Q: The target is a bacterial M67 family metallopeptidase: MLRIARSAQVQMLHHAIVGLPNEACGLLGGRFGDARVEAFVPCRNADDSAKTYSIGPDGFAAAERVFDPLGLDVVGVMHTHTHTDPYPSATDVAAADNPFLIGWQYVIVSLRDSEPMLRSWLLDGGTIVEVPVEIIAD

The starting design is an 80-residue minibinder: RRRRFFREFYRRFAPGPIDEEEVERFVEEADVGFPDVPDDAVGTVAGLRRLIRFLAVQGYSESLAEGAQKLLDELERAQQ

Predicted starting complex, target first:
């Protein structure tokens, strides 16, 4: 179970919509081991693409300015799929195949349908495991 | 200076032969990612932890993150 703060969820959905027609992305703030997203920082998609995303060093710096005073770590990443299900692509899985990313949450918001659909995944070691999401009031 | 630290770090831990264009690109990206970190703070425990996060978010080779972790482990051991 991944618990996402409602304010973070609202920000992710807003960022997803305003990023169209391109993929949007951002960084998830929390504490490792807590299975919680306490904050979200929207980032510019440095790829400027409807199919891929990257977070540049400016996005990283912006996220650190928010997370560091709150005592939060980067615990994962959010990105959107503009035309497909919120299921990780082969590219997403390949990018996650790194021992320093073990335990990261990969939140994907799909905008394929009129109602946005949010899912979260663990991609440790090239596996694909869905993590049920609960939105919590803050 | 933190740019000198980033340049020497990349040369030491990057995979494969040294490519000076990649070194300078890394230095420029790291400088953008560490705007609020004083020149002498990058090699501290906090600075190295931020470096590991930076390398992961930017998608750099795991050999660089391993290098940063190695430096962090050495520093923490020396403080015992």
């Amino acid at each position: 179970m991944l618990r996402i703060a409602r304010s973070a969820q609202v920000q992710m959905l807003h960022h997803a919509i305003v990023g169209l027609p391109n993929e949007a992305c951002g960084l998830l703030g929390g504490r490792f081991g807590d299975a919680r997203v306490e904050a979200f920082v929207p980032c510019r998609n440095a790829d400027d693409s409807a199919k891929t995303y990257s977070i540049g060093p400016d996005g990283f710096a912006a996220a650190e300015r928010v997370f560091d005073p709150l005592g939060l770590d980067v615990v994962g990443v959010m990105h959107t799929h503009t035309h497909t299900d919120p299921y990780p692509s082969a590219t997403d899985v390949a990018a996650a195949d790194n021992p320093f990313l073990i335990g990261w949450q990969y939140v994907i918001v799909s905008l394929r349908d009129s109602e946005p659909m949010l899912r979260s995944w663990l991609l440790d070691g090239g596996t694909i495991v869905e993590v049920p999401v609960e939105i919590i009031a803050d | 200076r933190r740019r000198r630290f980033f340049r020497e770090f990349y040369r030491r831990f990057a995979p494969g032969p040294i490519d000076e264009e990649e070194v300078e690109r890394f230095v420029e990206e790291a400088d953008v990612g560490f705007p609020d970190v004083p020149d002498d703070a990058v090699g501290t425990v906090a600075g190295l932890r931020r470096l590991i996060r930076f390398l992961a978010v930017q998608g750099y080779s795991e050999s660089l993150a391993e290098g940063a972790q190695k430096l962090l482990d050495e520093l923490e051991r020396a403080q015992q």

How does it sit on the target?

A: The binder's third helix lies at the center. Its Val57 nestles among target Leu27, Ile55, Phe60 and Trp104, its Phe54 meets target Pro57 and Phe60, and its Arg53 forms a salt bridge with target Glu64. The binder's second helix leans on target Pro57, and its fourth covers target Pro99 and Phe100. These structures and all the outcomes are predictions, so experiments might show something different.

Q: What does G33Q/I52V/R53K/A56Y do to the binder?

A: It ranks far lower than the start, with no reliable placement on the target. Originally, binder Ile52 rests on target Phe100 and binder Arg53 pairs with target Glu64, while binder Gly33 and Ala56 only graze the surface. Enlarging those small residues may cause crowding, but the mutations' effects cannot be separated.

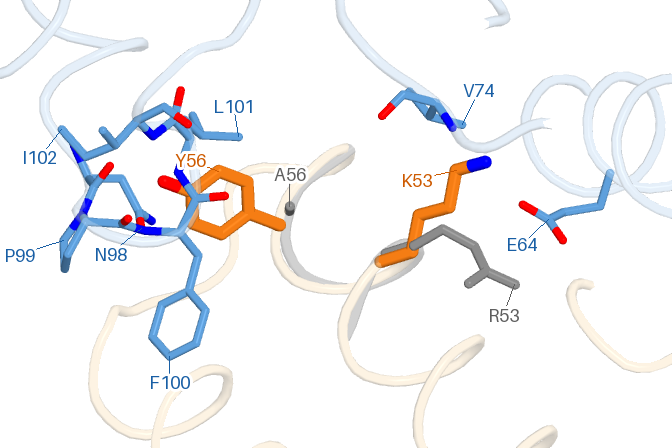
R53K and A56Y overlaid on the earlier pose, with old side chains in gray, new ones in orange, and target residues including Glu64, Phe100 and Leu101 in blue. Only one of the repeated predictions is pictured each time, with dashes for its possible hydrogen bonds; only those that persist from model to model count as bonds in the text.

Q: What about V32E?

A: It is computed to be strongly unfavorable. Binder Val32, in the second helix, touches target Pro57 and Asp58, and with glutamate the pose becomes uncertain. Repulsion from that aspartate may contribute in this design.

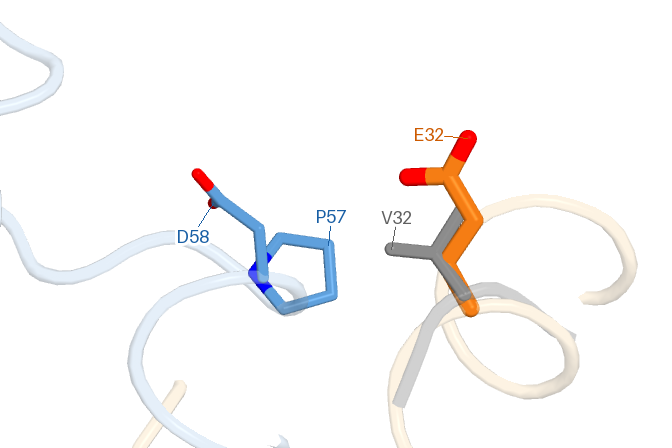
V32E superimposed on the earlier pose, beside target Pro57 and Asp58.

Q: How does A56M fare?

A: Its rank is much lower. Binder Ala56, in the third helix, brushes target Leu101 and Trp104. Methionine could suit such hydrophobic neighbors, yet no dependable complex emerges, which suggests there is little room for it.

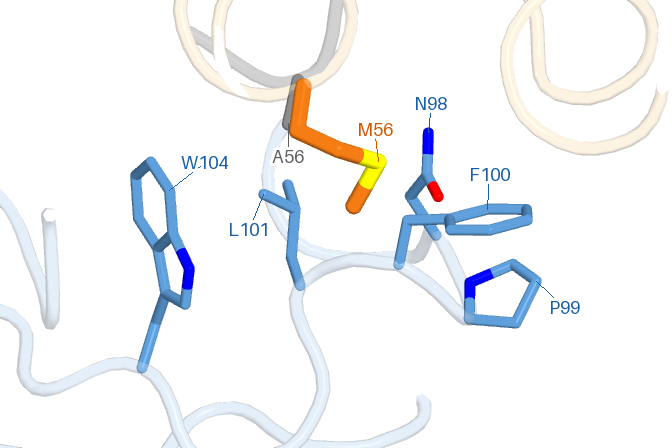
A56M on the earlier pose, near target Phe100, Leu101 and Trp104.

Q: And P35V/A56I/Y60L/Q69L?

A: This candidate also ranks far lower, and its position is unresolved. In the start, the binder's loop residues Pro35 and Tyr60 respectively touch target Ala61 and skim target Asn98, while binder Gln69 lies against target Phe100. Bulk at binder position 56 is again a suspect, though any of these mutations could matter.

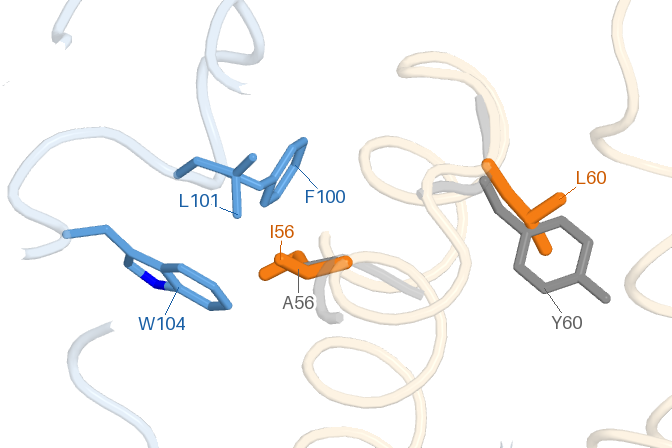
A56I and Y60L overlaid on the earlier pose, with target Phe100, Leu101 and Trp104.

Q: What happens with R50P/V57M/Q58I/E66I?

A: The combination is computed to be highly unfavorable, with no clear binding arrangement. It alters binder Val57 in its hydrophobic pocket and binder Gln58, which hydrogen-bonds to the backbone of target Ile55 and Gly56. It also replaces binder Arg50, against target Phe60 and Glu64, and binder Glu66, against target Phe100. Proline could distort the third helix, but that is only one possible cause.

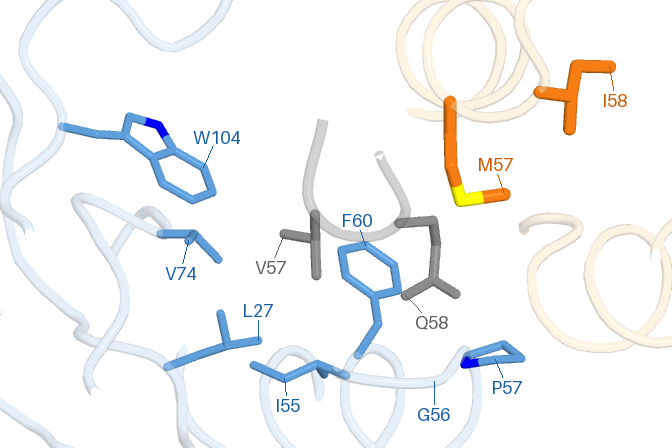
V57M and Q58I on the earlier pose, among target Leu27, Ile55, Gly56, Phe60 and Trp104.

Q: What does F54W do?

A: It ranks much lower. Binder Phe54 fits against target Pro57 and Phe60, whereas the tryptophan version has no trustworthy pose. The side chain stays aromatic, so its larger size or different shape is the likely problem.

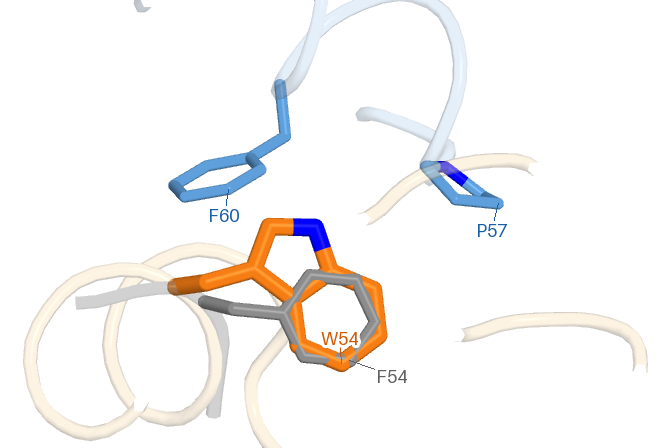
F54W superimposed on the earlier pose, next to target Pro57 and Phe60.

Q: How about G33I?

A: The computed effect is strongly unfavorable. Binder Gly33, in the second helix, lightly touches target Pro57, Phe60 and Ala61, and isoleucine presses on that phenylalanine. Elsewhere, binder Arg50 gains a salt bridge to target Asp68, and binder Ala56 settles against target Leu101. However, binder Val32, Pro35 and Val57 lose contact with target Asp58, Ala61 and Leu27, respectively. The added bulk seems to shift the binder, at a cost the new contacts do not repay.

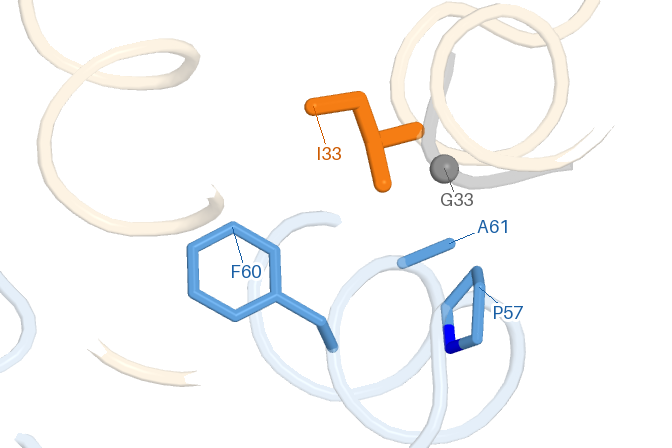
G33I beside target Pro57, Phe60 and Ala61.

Q: Where does R50K/F54V/Q58F/E62H rank?

A: Far lower than the start, and it cannot be placed with confidence. Binder Arg50, Phe54 and Gln58 originally cover the area around target Pro57 and Phe60, while binder Glu62 touches target Pro99. Shrinking binder Phe54 may leave a gap, though this candidate does not isolate that effect.

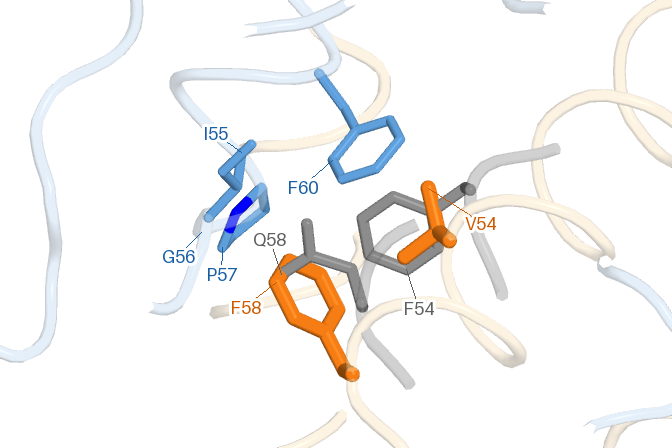
Q58F and F54V with target Ile55, Gly56, Pro57 and Phe60.

Q: And F54P?

A: That is computed to be very unfavorable, leaving the pose in doubt. Proline removes the aromatic ring that meets target Pro57 and Phe60, and it lacks the backbone hydrogen-bond donor a helix uses. Both losses probably matter.

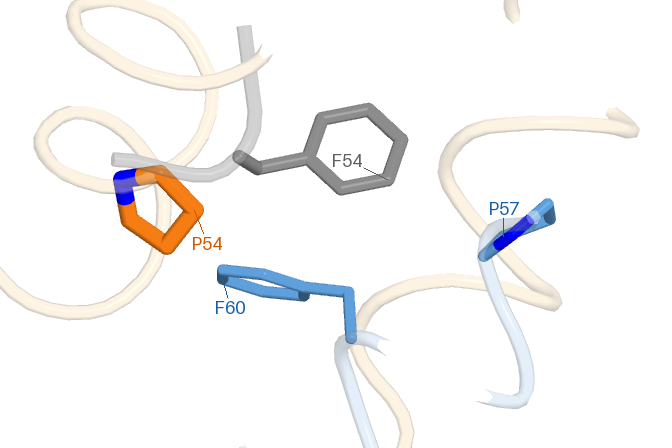
F54P overlaid on the earlier pose, by target Pro57 and Phe60.

Q: What comes of V32L?

A: A much lower rank, with no settled pose. Leucine is hydrophobic like the valine that touches target Pro57 and Asp58, and those contacts do not explain so large a drop.

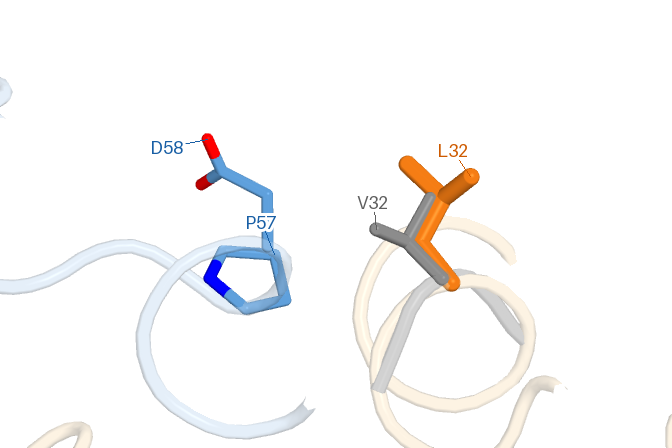
V32L on the earlier pose, near target Pro57 and Asp58.

Q: How does A65I compare?

A: It ranks far lower too. Binder Ala65, in the fourth helix, sits against target Phe100, and the mutant has no convincing placement. A branched side chain may hold the helix away from that ring.

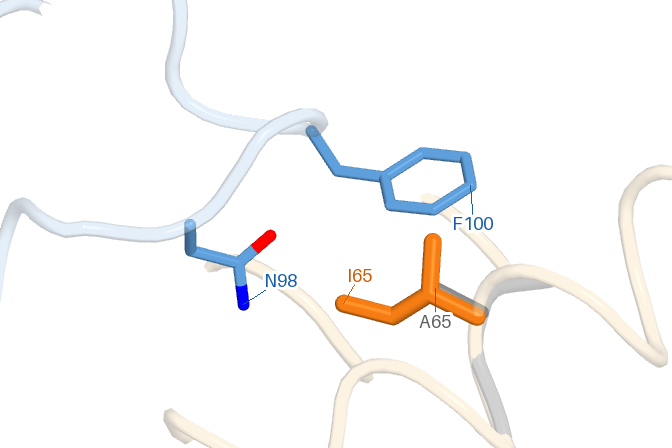
A65I superimposed on the earlier pose, with target Asn98 and Phe100.

Q: What about G33L?

A: Leucine there is computed to be strongly unfavorable, and its contacts are uncertain. Together with G33I, this suggests that the binder's second helix passes too close to target Pro57, Phe60 and Ala61 for a bulky replacement of glycine.

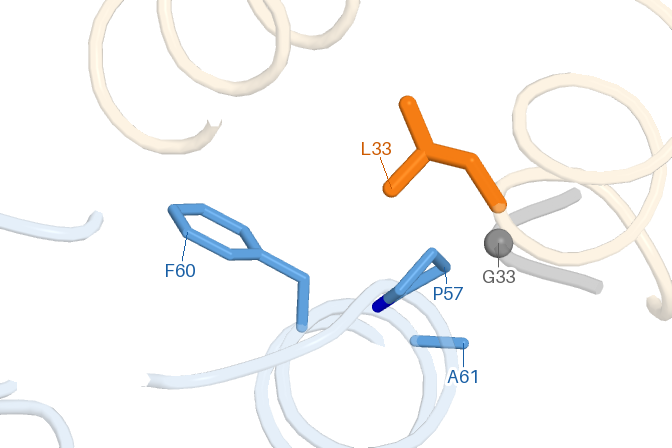
G33L next to target Pro57, Phe60 and Ala61.

Q: What does E62L do?

A: It ranks higher than the start and becomes the best design so far. Binder Glu62, in the fourth helix, touches target Pro99, while leucine reaches both that proline and target Phe100. Binder Ala56 also closes onto target Leu101. This nonpolar loop of the target plausibly suits a hydrocarbon side chain better than a charged one.

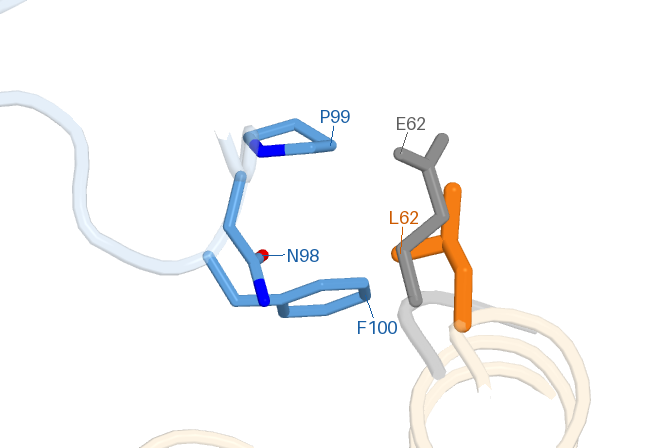
E62L beside target Asn98, Pro99 and Phe100.

Q: With E62L kept, how does Q58L fare?

A: It is computed to be favorable and is carried forward. At the end of the binder's third helix, leucine gives up glutamine's hydrogen bonds to the backbone of target Ile55 and Gly56. It still touches target Gly56 and Pro57 and now reaches target Phe60, although binder Ala56 eases off target Leu101. The added hydrophobic contact apparently outweighs the hydrogen bonds, perhaps because water can supply those too.

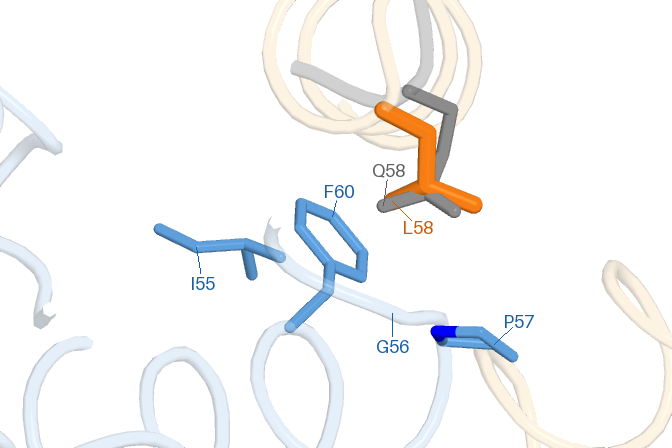
Q58L among target Ile55, Gly56, Pro57 and Phe60.

Q: And adding R1D/V32E/S63P/L75A?

A: This candidate ranks higher, making it the best design so far. Binder positions 1, 63 and 75 have no stable target contact before or after. Binder Glu32 keeps valine's contact with target Pro57 but puts a negative charge near target Asp58, so the contacts do not explain the gain. Since V32E alone is strongly unfavorable in the starting design, the new leucines or the accompanying mutations may make it tolerable.

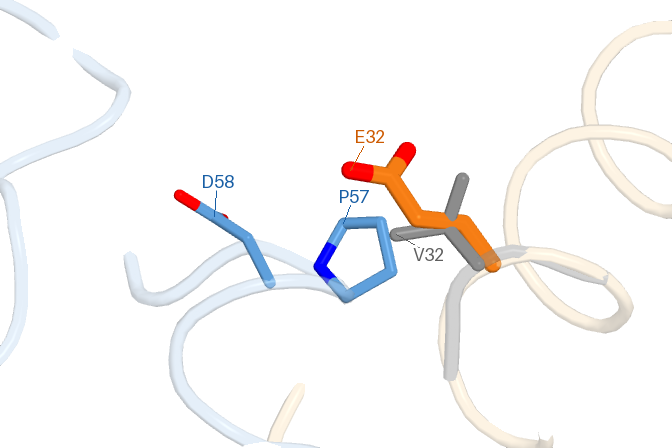
V32E with target Pro57 and Asp58.

Q: From there, what does G33I/R53G/A56W/L58W do?

A: It is computed to be highly unfavorable, with no credible pose. It removes binder Arg53, the partner of target Glu64, and enlarges binder Leu58, which lies against target Gly56, Pro57 and Phe60. It also adds bulk at binder Gly33 and Ala56, so crowding is plausible, but no single mutation can be blamed.

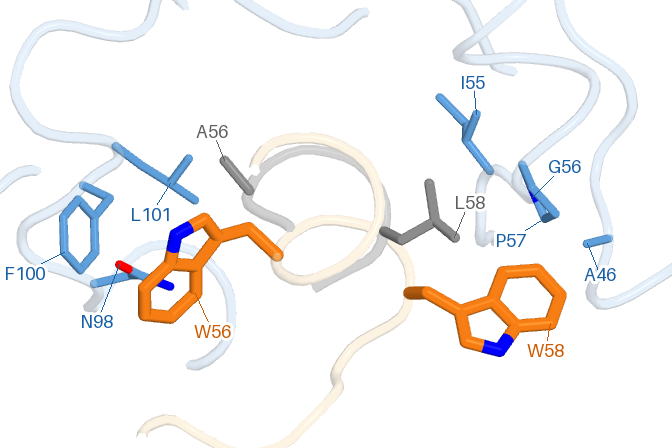
A56W and L58W with target residues including Ile55, Pro57, Phe100 and Leu101.

Q: How about D36E/L58Q/E66V/Q69V?

A: It ranks much lower than the best design so far, and its placement is unclear. Binder Asp36, a loop residue that starts out salt-bridged to target Arg65, only grazes it by this stage. Binder Glu66 and Gln69 both lie against target Phe100, which shorter valines may not reach. L58Q also undoes a favorable mutation, though its share of the drop is unknown.

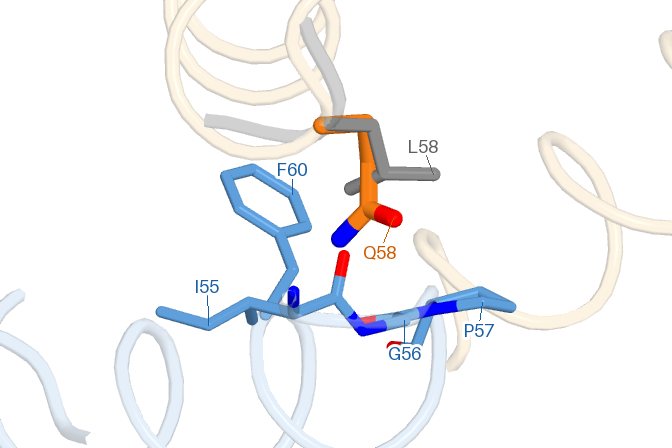
L58Q overlaid on the earlier pose, near target Ile55, Gly56, Pro57 and Phe60.

Q: Which design is best overall?

A: The one carrying R1D/V32E/Q58L/E62L/S63P/L75A, which ranks far higher than the start and has a confidently predicted interface: DRRRFFREFYRRFAPGPIDEEEVERFVEEADEGFPDVPDDAVGTVAGLRRLIRFLAVLGYSLPLAEGAQKLLDEAERAQQ

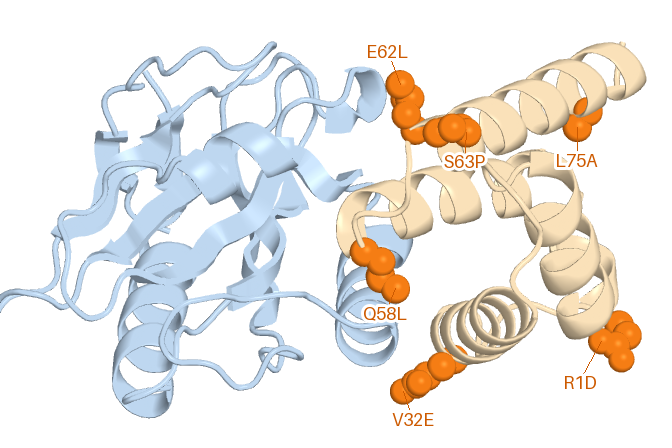
The whole final complex, with the target in pale blue, the binder in pale orange, and side chains that differ from the start as orange spheres.

Q: What does this target want from a binder?

A: The predictions favor closely fitted hydrophobic side chains on two patches. Around target Pro57 and Phe60, they favor binder Phe54 and Leu58, with binder Val57 reaching toward target Leu27, Ile55 and Trp104. At the rim, the best design keeps binder Arg50 and Arg53 beside target Glu64, though neither arginine is tested alone, nor is binder Val57. At target Pro99 and Phe100, the predictions favor leucine at binder position 62 and a small alanine at 65, with binder Ile52, Glu66 and Gln69 around the aromatic ring.

They disfavor bulk at binder positions 33, 56 and 65, and tryptophan or proline at 54, while the effect at binder position 32 depends on the rest of the sequence. Added hydrophobicity improves predicted binding where leucine replaces a similarly sized polar residue at the edge of a nonpolar patch, whereas the small residues facing the target appear best left small.